The target is the flagellar basal-body rod protein FlgC from Planctomycetota.

Target sequence: MDPIEISAAGLRAQRARMDLIAANLANGDTTSARTEVRDGEVRHVPFRRKLAVLLEGAGGLPVVTVVEDRSEFRAESRPGHPHASAAGTVLFPNVDPMVEMVDMMAASRAYEANLTAVEVAKSMHQSALRILG

Starting minibinder sequence: MSEEEKREREMVERILEFVELVLKFKESPGDRKERLEEMSEVVEELEELGLPSMKKIIESLKILVEKLKEELE

This is the structural model for those sequences.
Amino acid sequence: MDPIEISAAGLRAQRARMDLIAANLANGDTTSARTEVRDGEVRHVPFRRKLAVLLEGAGGLPVVTVVEDRSEFRAESRPGHPHASAAGTVLFPNVDPMVEMVDMMAASRAYEANLTAVEVAKSMHQSALRILG
Amino acid sequence: MSEEEKREREMVERILEFVELVLKFKESPGDRKERLEEMSEVVEELEELGLPSMKKIIESLKILVEKLKEELE
Repeated sequence: MDPIEISAAGLRAQRARMDLIAANLANGDTTSARTEVRDGEVRHVPFRRKLAVLLEGAGGLPVVTVVEDRSEFRAESRPGHPHASAAGTVLFPNVDPMVEMVDMMAASRAYEANLTAVEVAKSMHQSALRILG
Repeated sequence: MSEEEKREREMVERILEFVELVLKFKESPGDRKERLEEMSEVVEELEELGLPSMKKIIESLKILVEKLKEELE
């Protein structure tokens, strides 16, 4: 396995993770990400928190897969809200901004580690070329 | 190090700074307006880096800053 390719895959994985965390933060109050019609009533389904999962793909290379956090939405009584149900209840995303901030720090530091790994791998490659040339 | 790699390292530093500002905003209510101004400056610095791969992240951070401004009011 080429060390540069491994580190580049790591960069892509952490970028995807950072994108999802940022989207979770931006959508923390998105009370309607889609609508459903059930029994003749329009229901608003809020944004659901997304997670990046690193799985082993074909050939052993890592693949980033997006999964949804299955925890419950937060329900609040807000009659008059445009997305309220007939009972006056609004569903809010299952996003905790503090959790997302901690995850963003971790993803950013992992991204930085992969940048350093790419730099080291390139330096070793250049040294090998000088010896051979 | 390539020019793009230099900008990516700067991007990491700015994101870590942004995260710290958000945490301070949530924990220290007395200085929230100042923290929001600092957050906005960091987002502008991120945008000025000109990294195409960061477009989605930057847009999401702008949305977060606007939501935090609404909370303050």

Every structure described here, and every gain, loss or neutral effect, is a computational estimate rather than a measurement.

In the starting binder, E8 forms a salt bridge with target R15, hydrogen-bonds to Y111 and rests against L115, while binder E27 has no lasting contact with FlgC. What is your verdict on E8R+E27D: tighter, looser or the same binding?

Much looser, by prediction. The binder no longer settles into a reliable position, so the start remains the running best. An arginine beside target R15 plausibly brings charge repulsion, although the effects of the two swaps cannot be separated.

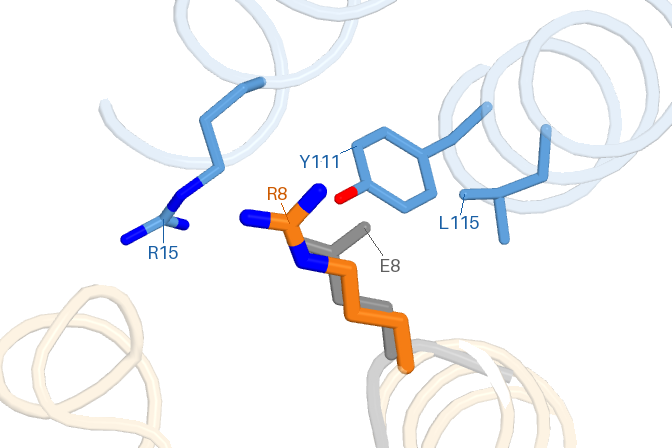
The E8R swap near target R15, Y111 and L115, with the old side chain in gray, the new one in orange and target residues in blue. Here and below, any dashes link polar atoms that lie close in one sampled model; the discussion ignores those that don't recur across predictions.

Binder I57, on helix 3, sits against target M18 and A22. Would you expect I57K to destabilise the complex?

Yes, the complex is likely destabilised, and severely. No dependable binding arrangement emerges, and I57 stays. Lysine probably pays a high price for pulling its charge out of water and onto a nonpolar patch.

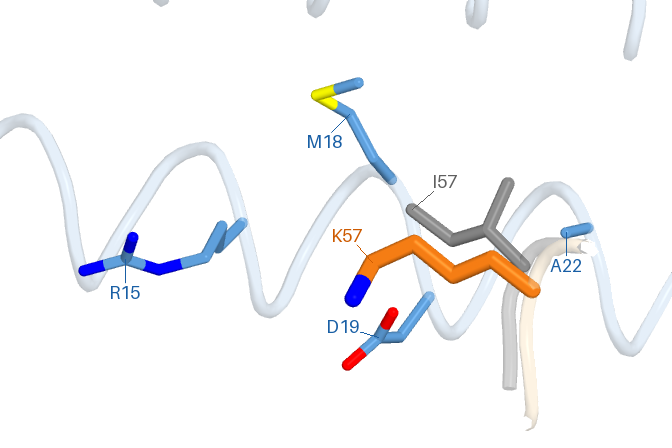
I57K laid onto the earlier design's pose, with target R15, M18, D19 and A22.

On binder helix 1, L16 touches target M105, S108 and R109, and L23 touches target M98. Would L16D+L23A make the binder better?

Probably not; it looks far worse. The design cannot be placed on FlgC with any certainty and is dropped. Both swaps remove hydrophobic surface, and aspartate also brings a charge close to target M105, so either or both could be responsible.

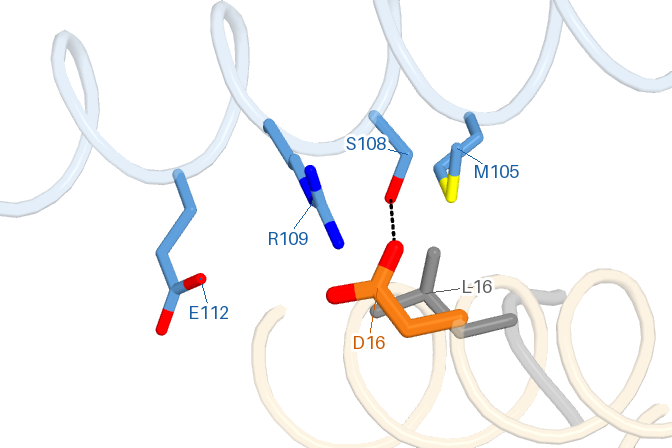
L16D beside target M105, S108, R109 and E112.

Binder S60 is a small helix 3 residue lying against target A22. Does S60T give tighter, looser or the same binding?

Looser, the prediction says, so serine stays. T60 reaches target A22, L25 and A26, and binder L64 picks up target M101, but binder I57 loses A22 and binder I63 loses A26. The extra methyl group may act as a wedge, gaining contacts for itself while lifting its neighbours away.

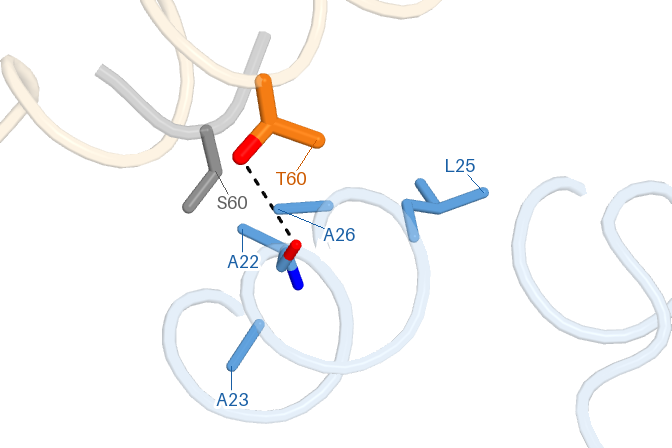
S60T beside target A22, A23, L25 and A26.

On helix 1, binder R9 lies along target L115 and forms a salt bridge with E119, while binder K26 leans on target M98. Would you expect R9D+K26E to destabilise the complex?

Yes, it is likely to be much less stable. No trustworthy bound structure is found, and neither swap is kept. Both reverse a charge. An aspartate facing target E119 would turn attraction into repulsion, but K26E may share the blame.

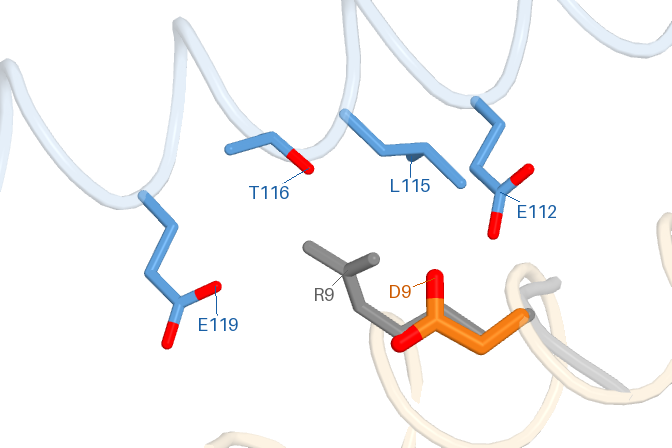
R9D overlaid on the earlier design's pose, with target E112, L115, T116 and E119.

Binder E8, on helix 1, still pairs with target R15, hydrogen-bonds to Y111 and touches L115. Would E8M make the binder better?

Probably, yes, and by a wide margin. This design becomes the running best. M8 gives up both polar interactions and lies against target Y111. Binder V22 gains target M98 and binder M54 gains R15, while binder M11 loses Y111 and binder L23 loses M98. Binder E13 also comes near the like-charged target E112.

The likely lesson is that a flexible, nonpolar side chain suits the tyrosine ring better than a carboxylate does. A salt bridge does not always repay the cost of stripping water from its charges.

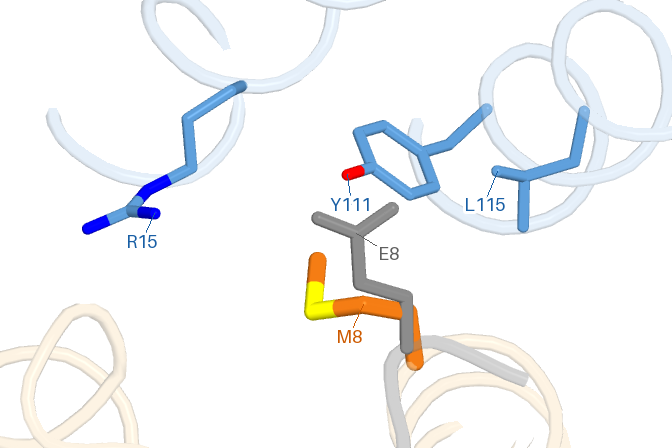
E8M beside target R15, Y111 and L115.

With M8 in place, binder V22 on helix 1 touches target M98 and M101. Binder S53, in a loop, hydrogen-bonds to target R15 through both backbone and side chain. What is your verdict on V22W+S53D: tighter, looser or the same?

Tighter, as modelled, and both swaps join the running best. W22 spreads over target P97, M98 and M101, while D53 keeps only the backbone bond to R15. Binder M8 gains target L115, binder M11 gains R15, and binder E5 approaches the like-charged E119. Binder F18, K26 and S60 ease away from target M101, M98 and L25, respectively.

The broad indole ring plausibly covers the proline and methionine patch better than valine, though this design alone cannot divide the credit.

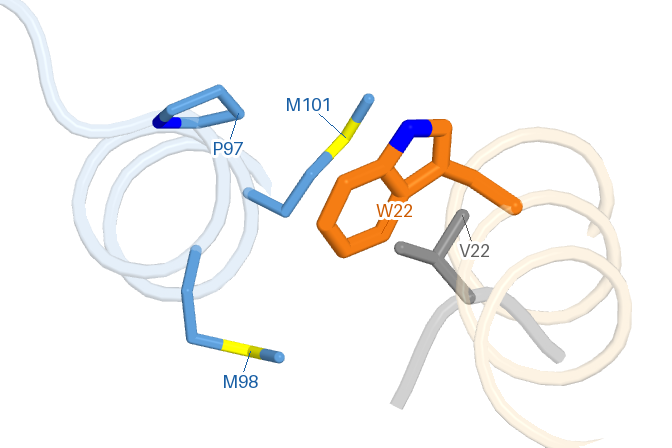
V22W beside target P97, M98 and M101.

Binder I15, on helix 1, rests on target M104. Binder K67, on helix 3, hydrogen-bonds to the backbone of target A26 and lies against D29, forming a salt bridge with it. Would you expect I15E+K67V to destabilise the complex?

Yes, a large loss of stability is likely. The binder's placement becomes uncertain, and the running best stands. Glutamate puts a charge on a hydrophobic contact, and valine can make neither of lysine's polar interactions, so each is a plausible cause.

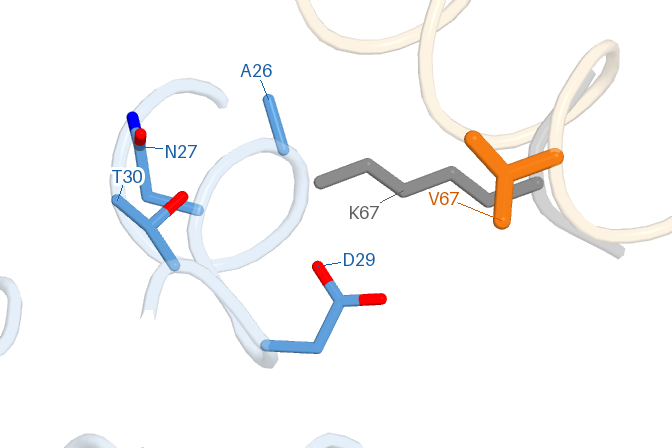
K67V laid onto the earlier design's pose, with target A26, N27, D29 and T30.

Binder F18, on helix 1, only grazes target M101, and binder L64, on helix 3, meets target L25. Would F18K+L64R make the binder better?

Probably not; it looks much worse, yields no convincing complex and is set aside. Both swaps put positive charges near nonpolar target residues, which is probably costly. They might also disturb the packing between the binder's own helices.

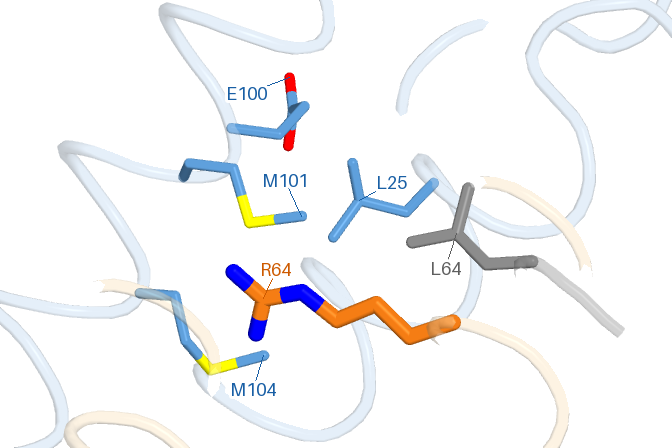
L64R overlaid on the earlier design's pose, with target L25, E100, M101 and M104.

Binder W22 covers target P97, M98 and M101, while binder M54, on helix 3, just brushes target R15. Is binding tighter, looser or the same with W22N+M54W?

Far looser, in the prediction. No well-defined binding position appears, and the pair is discarded. A small, polar asparagine is unlikely to replace the indole's hydrophobic cover, and tryptophan may be too bulky at position 54. Their separate shares are unknown.

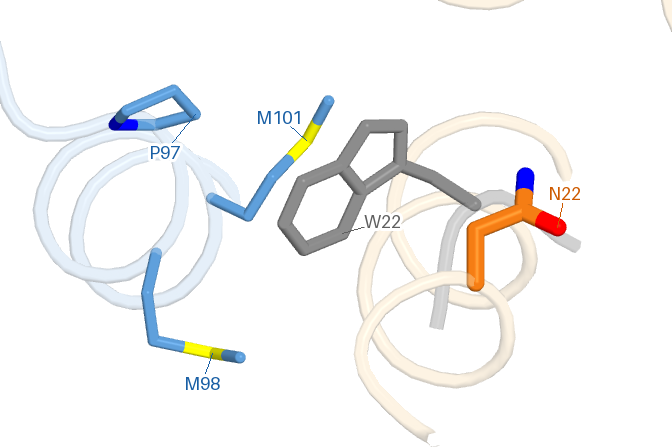
W22N laid onto the earlier design's pose, with target P97, M98 and M101.

The next design returns binder W22, with its contacts to target P97, M98 and M101, to the original valine while keeping D53. Would you expect W22V to destabilise the complex?

Yes, the complex is likely destabilised a great deal, so W22 stays. V22 reaches only target M101, and further along the helix binder M8 loses Y111 and binder M11 loses R15. This swap isolates position 22 and suggests that tryptophan, rather than D53, drives the gain from V22W+S53D. The large ring may help seat the whole helix.

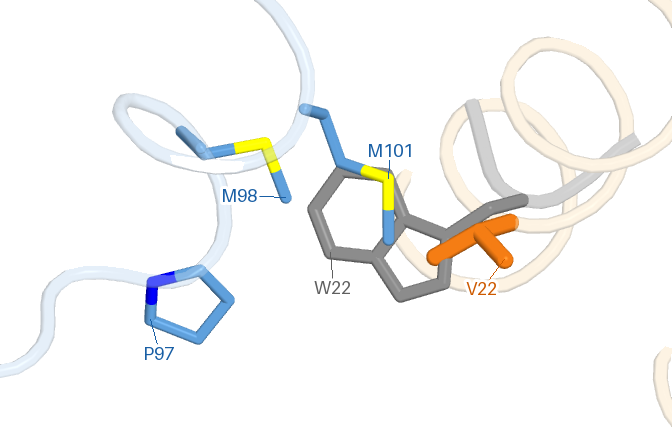
W22V beside target P97, M98 and M101.

One helical turn from binder W22, which lies on target P97, M98 and M101, binder K26 now makes no consistent contact with FlgC. Would W22V+K26F make the binder better?

Probably not; it looks far worse and is not kept. No reliable complex is modelled, so there is no sign that a ring at position 26 can stand in for the one at 22. Losing tryptophan is already costly alone, which leaves the part played by phenylalanine unclear here.

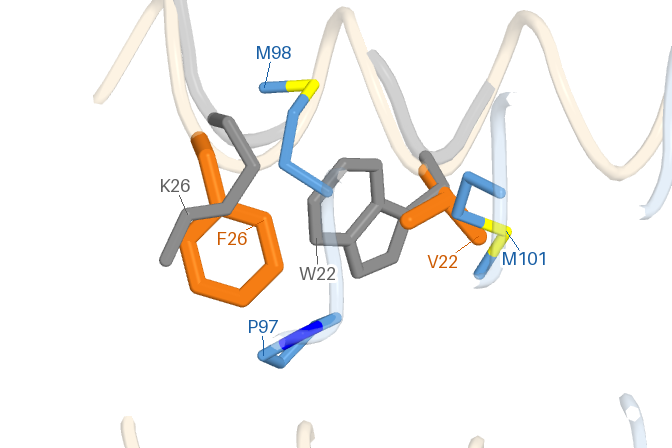
W22V+K26F overlaid on the earlier design's pose, with target P97, M98 and M101.

On helix 3, binder L61 skims target A22 and binder L64 sits against target L25. What is your verdict on L61Y+L64V: tighter, looser or the same?

Much looser, as computed, and both leucines stay. Y61 makes only glancing contact with target L25 and M104, and V64 still meets L25. Binder F18 gains target M101 while binder M11 loses R15. These modest shifts do not explain so large a drop; altered packing within the binder is one possibility.

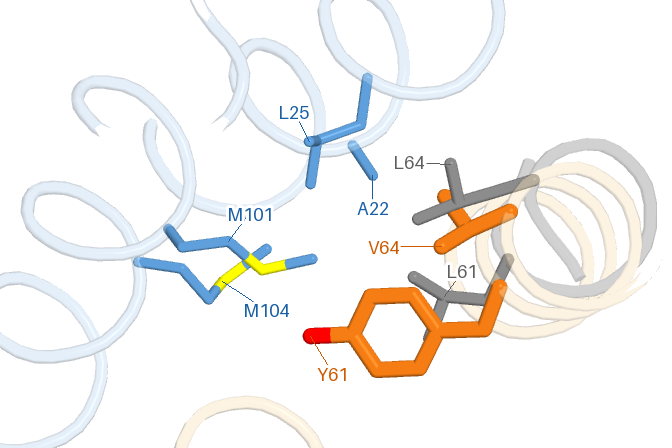
L61Y+L64V beside target A22, L25, M101 and M104.

Near the start of helix 1, binder E5 forms a salt bridge with target K122 but also sits close to the negative E119. Would you expect E5Y to destabilise the complex?

No, its stability likely stays about the same, and the running best keeps E5. Y5 lies against target L115, V118, E119 and K122 and hydrogen-bonds to K122. The added packing and relief from repulsion may roughly offset the lost salt bridge.

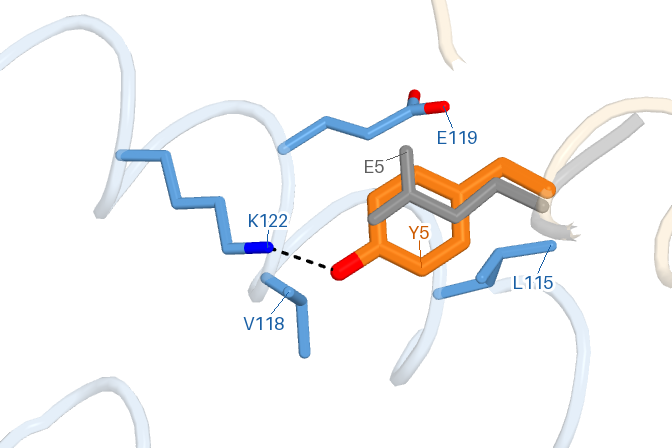
E5Y beside target L115, V118, E119 and K122.

Binder L16, midway along helix 1, nestles against target M105, S108 and R109. Would L16R make the binder better?

Probably not; it looks about unchanged, so L16 stays. R16 keeps the contact with target M105 and forms a salt bridge with E112, but it sits near the positive R109, and binder M11 loses target R15. Arginine's long carbon stem probably does part of leucine's job, which the short aspartate tried earlier could hardly do, while attraction and repulsion at its tip may cancel.

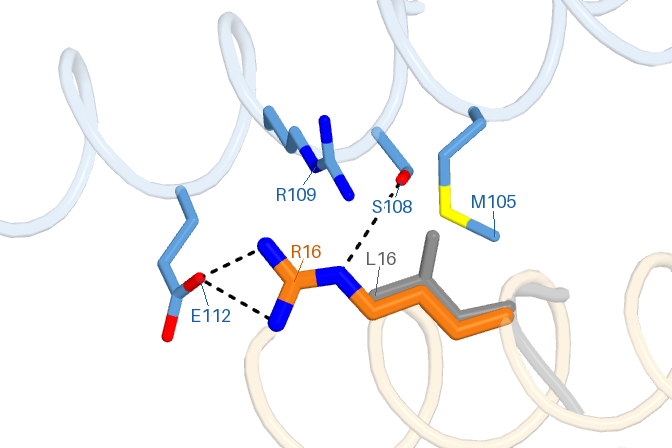
L16R beside target M105, S108, R109 and E112.

Binder K26, on helix 1, has no regular partner on the target in the running best. With W22 left in place, does K26F give tighter, looser or the same binding?

Far looser, by prediction. The binder finds no dependable position, and lysine stays. The contacts do not explain this result. Lysine might support the binder's fold or charge balance, or an exposed phenylalanine might encourage competing arrangements.

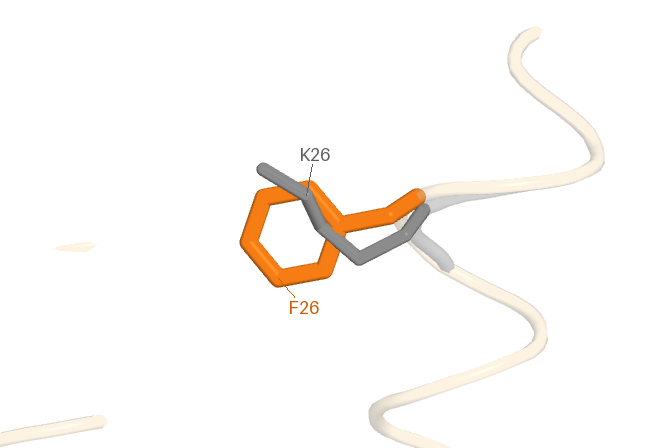
K26F laid onto the earlier design's pose, with no target residue close enough to be drawn.

Binder M8 rests on target Y111 and L115, while binder K67 bonds to the backbone of target A26 and pairs with D29. Would you expect M8Q+K67E to destabilise the complex?

Yes, it is likely to be strongly destabilised. No clear bound arrangement remains, and neither swap is adopted. Glutamine makes a hydrophobic contact more polar, and glutamate would be expected to repel target D29, but neither effect is tested alone.

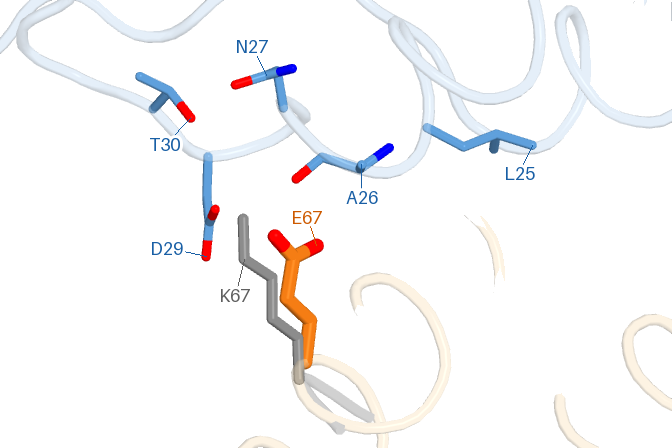
K67E overlaid on the earlier design's pose, with target L25, A26, N27, D29 and T30.

The best design overall carries E8M+V22W+S53D and is predicted to be far better than the start, with a confidently modelled interface.

Final sequence: MSEEEKRMREMVERILEFVELWLKFKESPGDRKERLEEMSEVVEELEELGLPDMKKIIESLKILVEKLKEELE

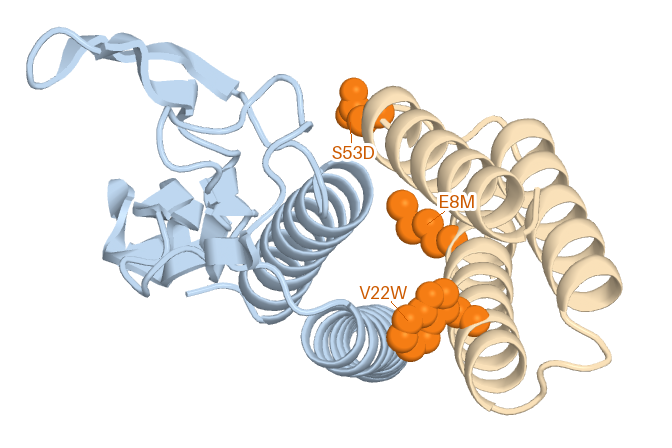
The whole final complex, with the target in pale blue, the binder in pale orange and the side chains that differ from the start as orange spheres.

Against FlgC, the predictions favour a hydrophobic stripe along binder helix 1. The clearest evidence is for methionine at position 8, against target Y111 and L115, and tryptophan at 22, over target P97, M98 and M101. Between them, binder V12, I15, L16 and V19 cover the target face from M101 to E112. On helix 3, they favour nonpolar I57, I63 and L64 against target M18, A26 and L25, with a small serine at 60 beside target A22.

The favoured design also pairs binder R9 with target E112 and E119, and binder K67 with target D29, although these two positive charges are only tested in double swaps. Binder position 5 tolerates tyrosine and position 16 tolerates arginine, without a predicted gain.

The predictions argue against lysine at binder position 57, threonine at 60, a small residue at 22 and phenylalanine at 26. Less directly, they also discourage short charged side chains on the hydrophobic stripe and charges that would repel target R15, D29 or E119 from binder positions 8, 67 and 9.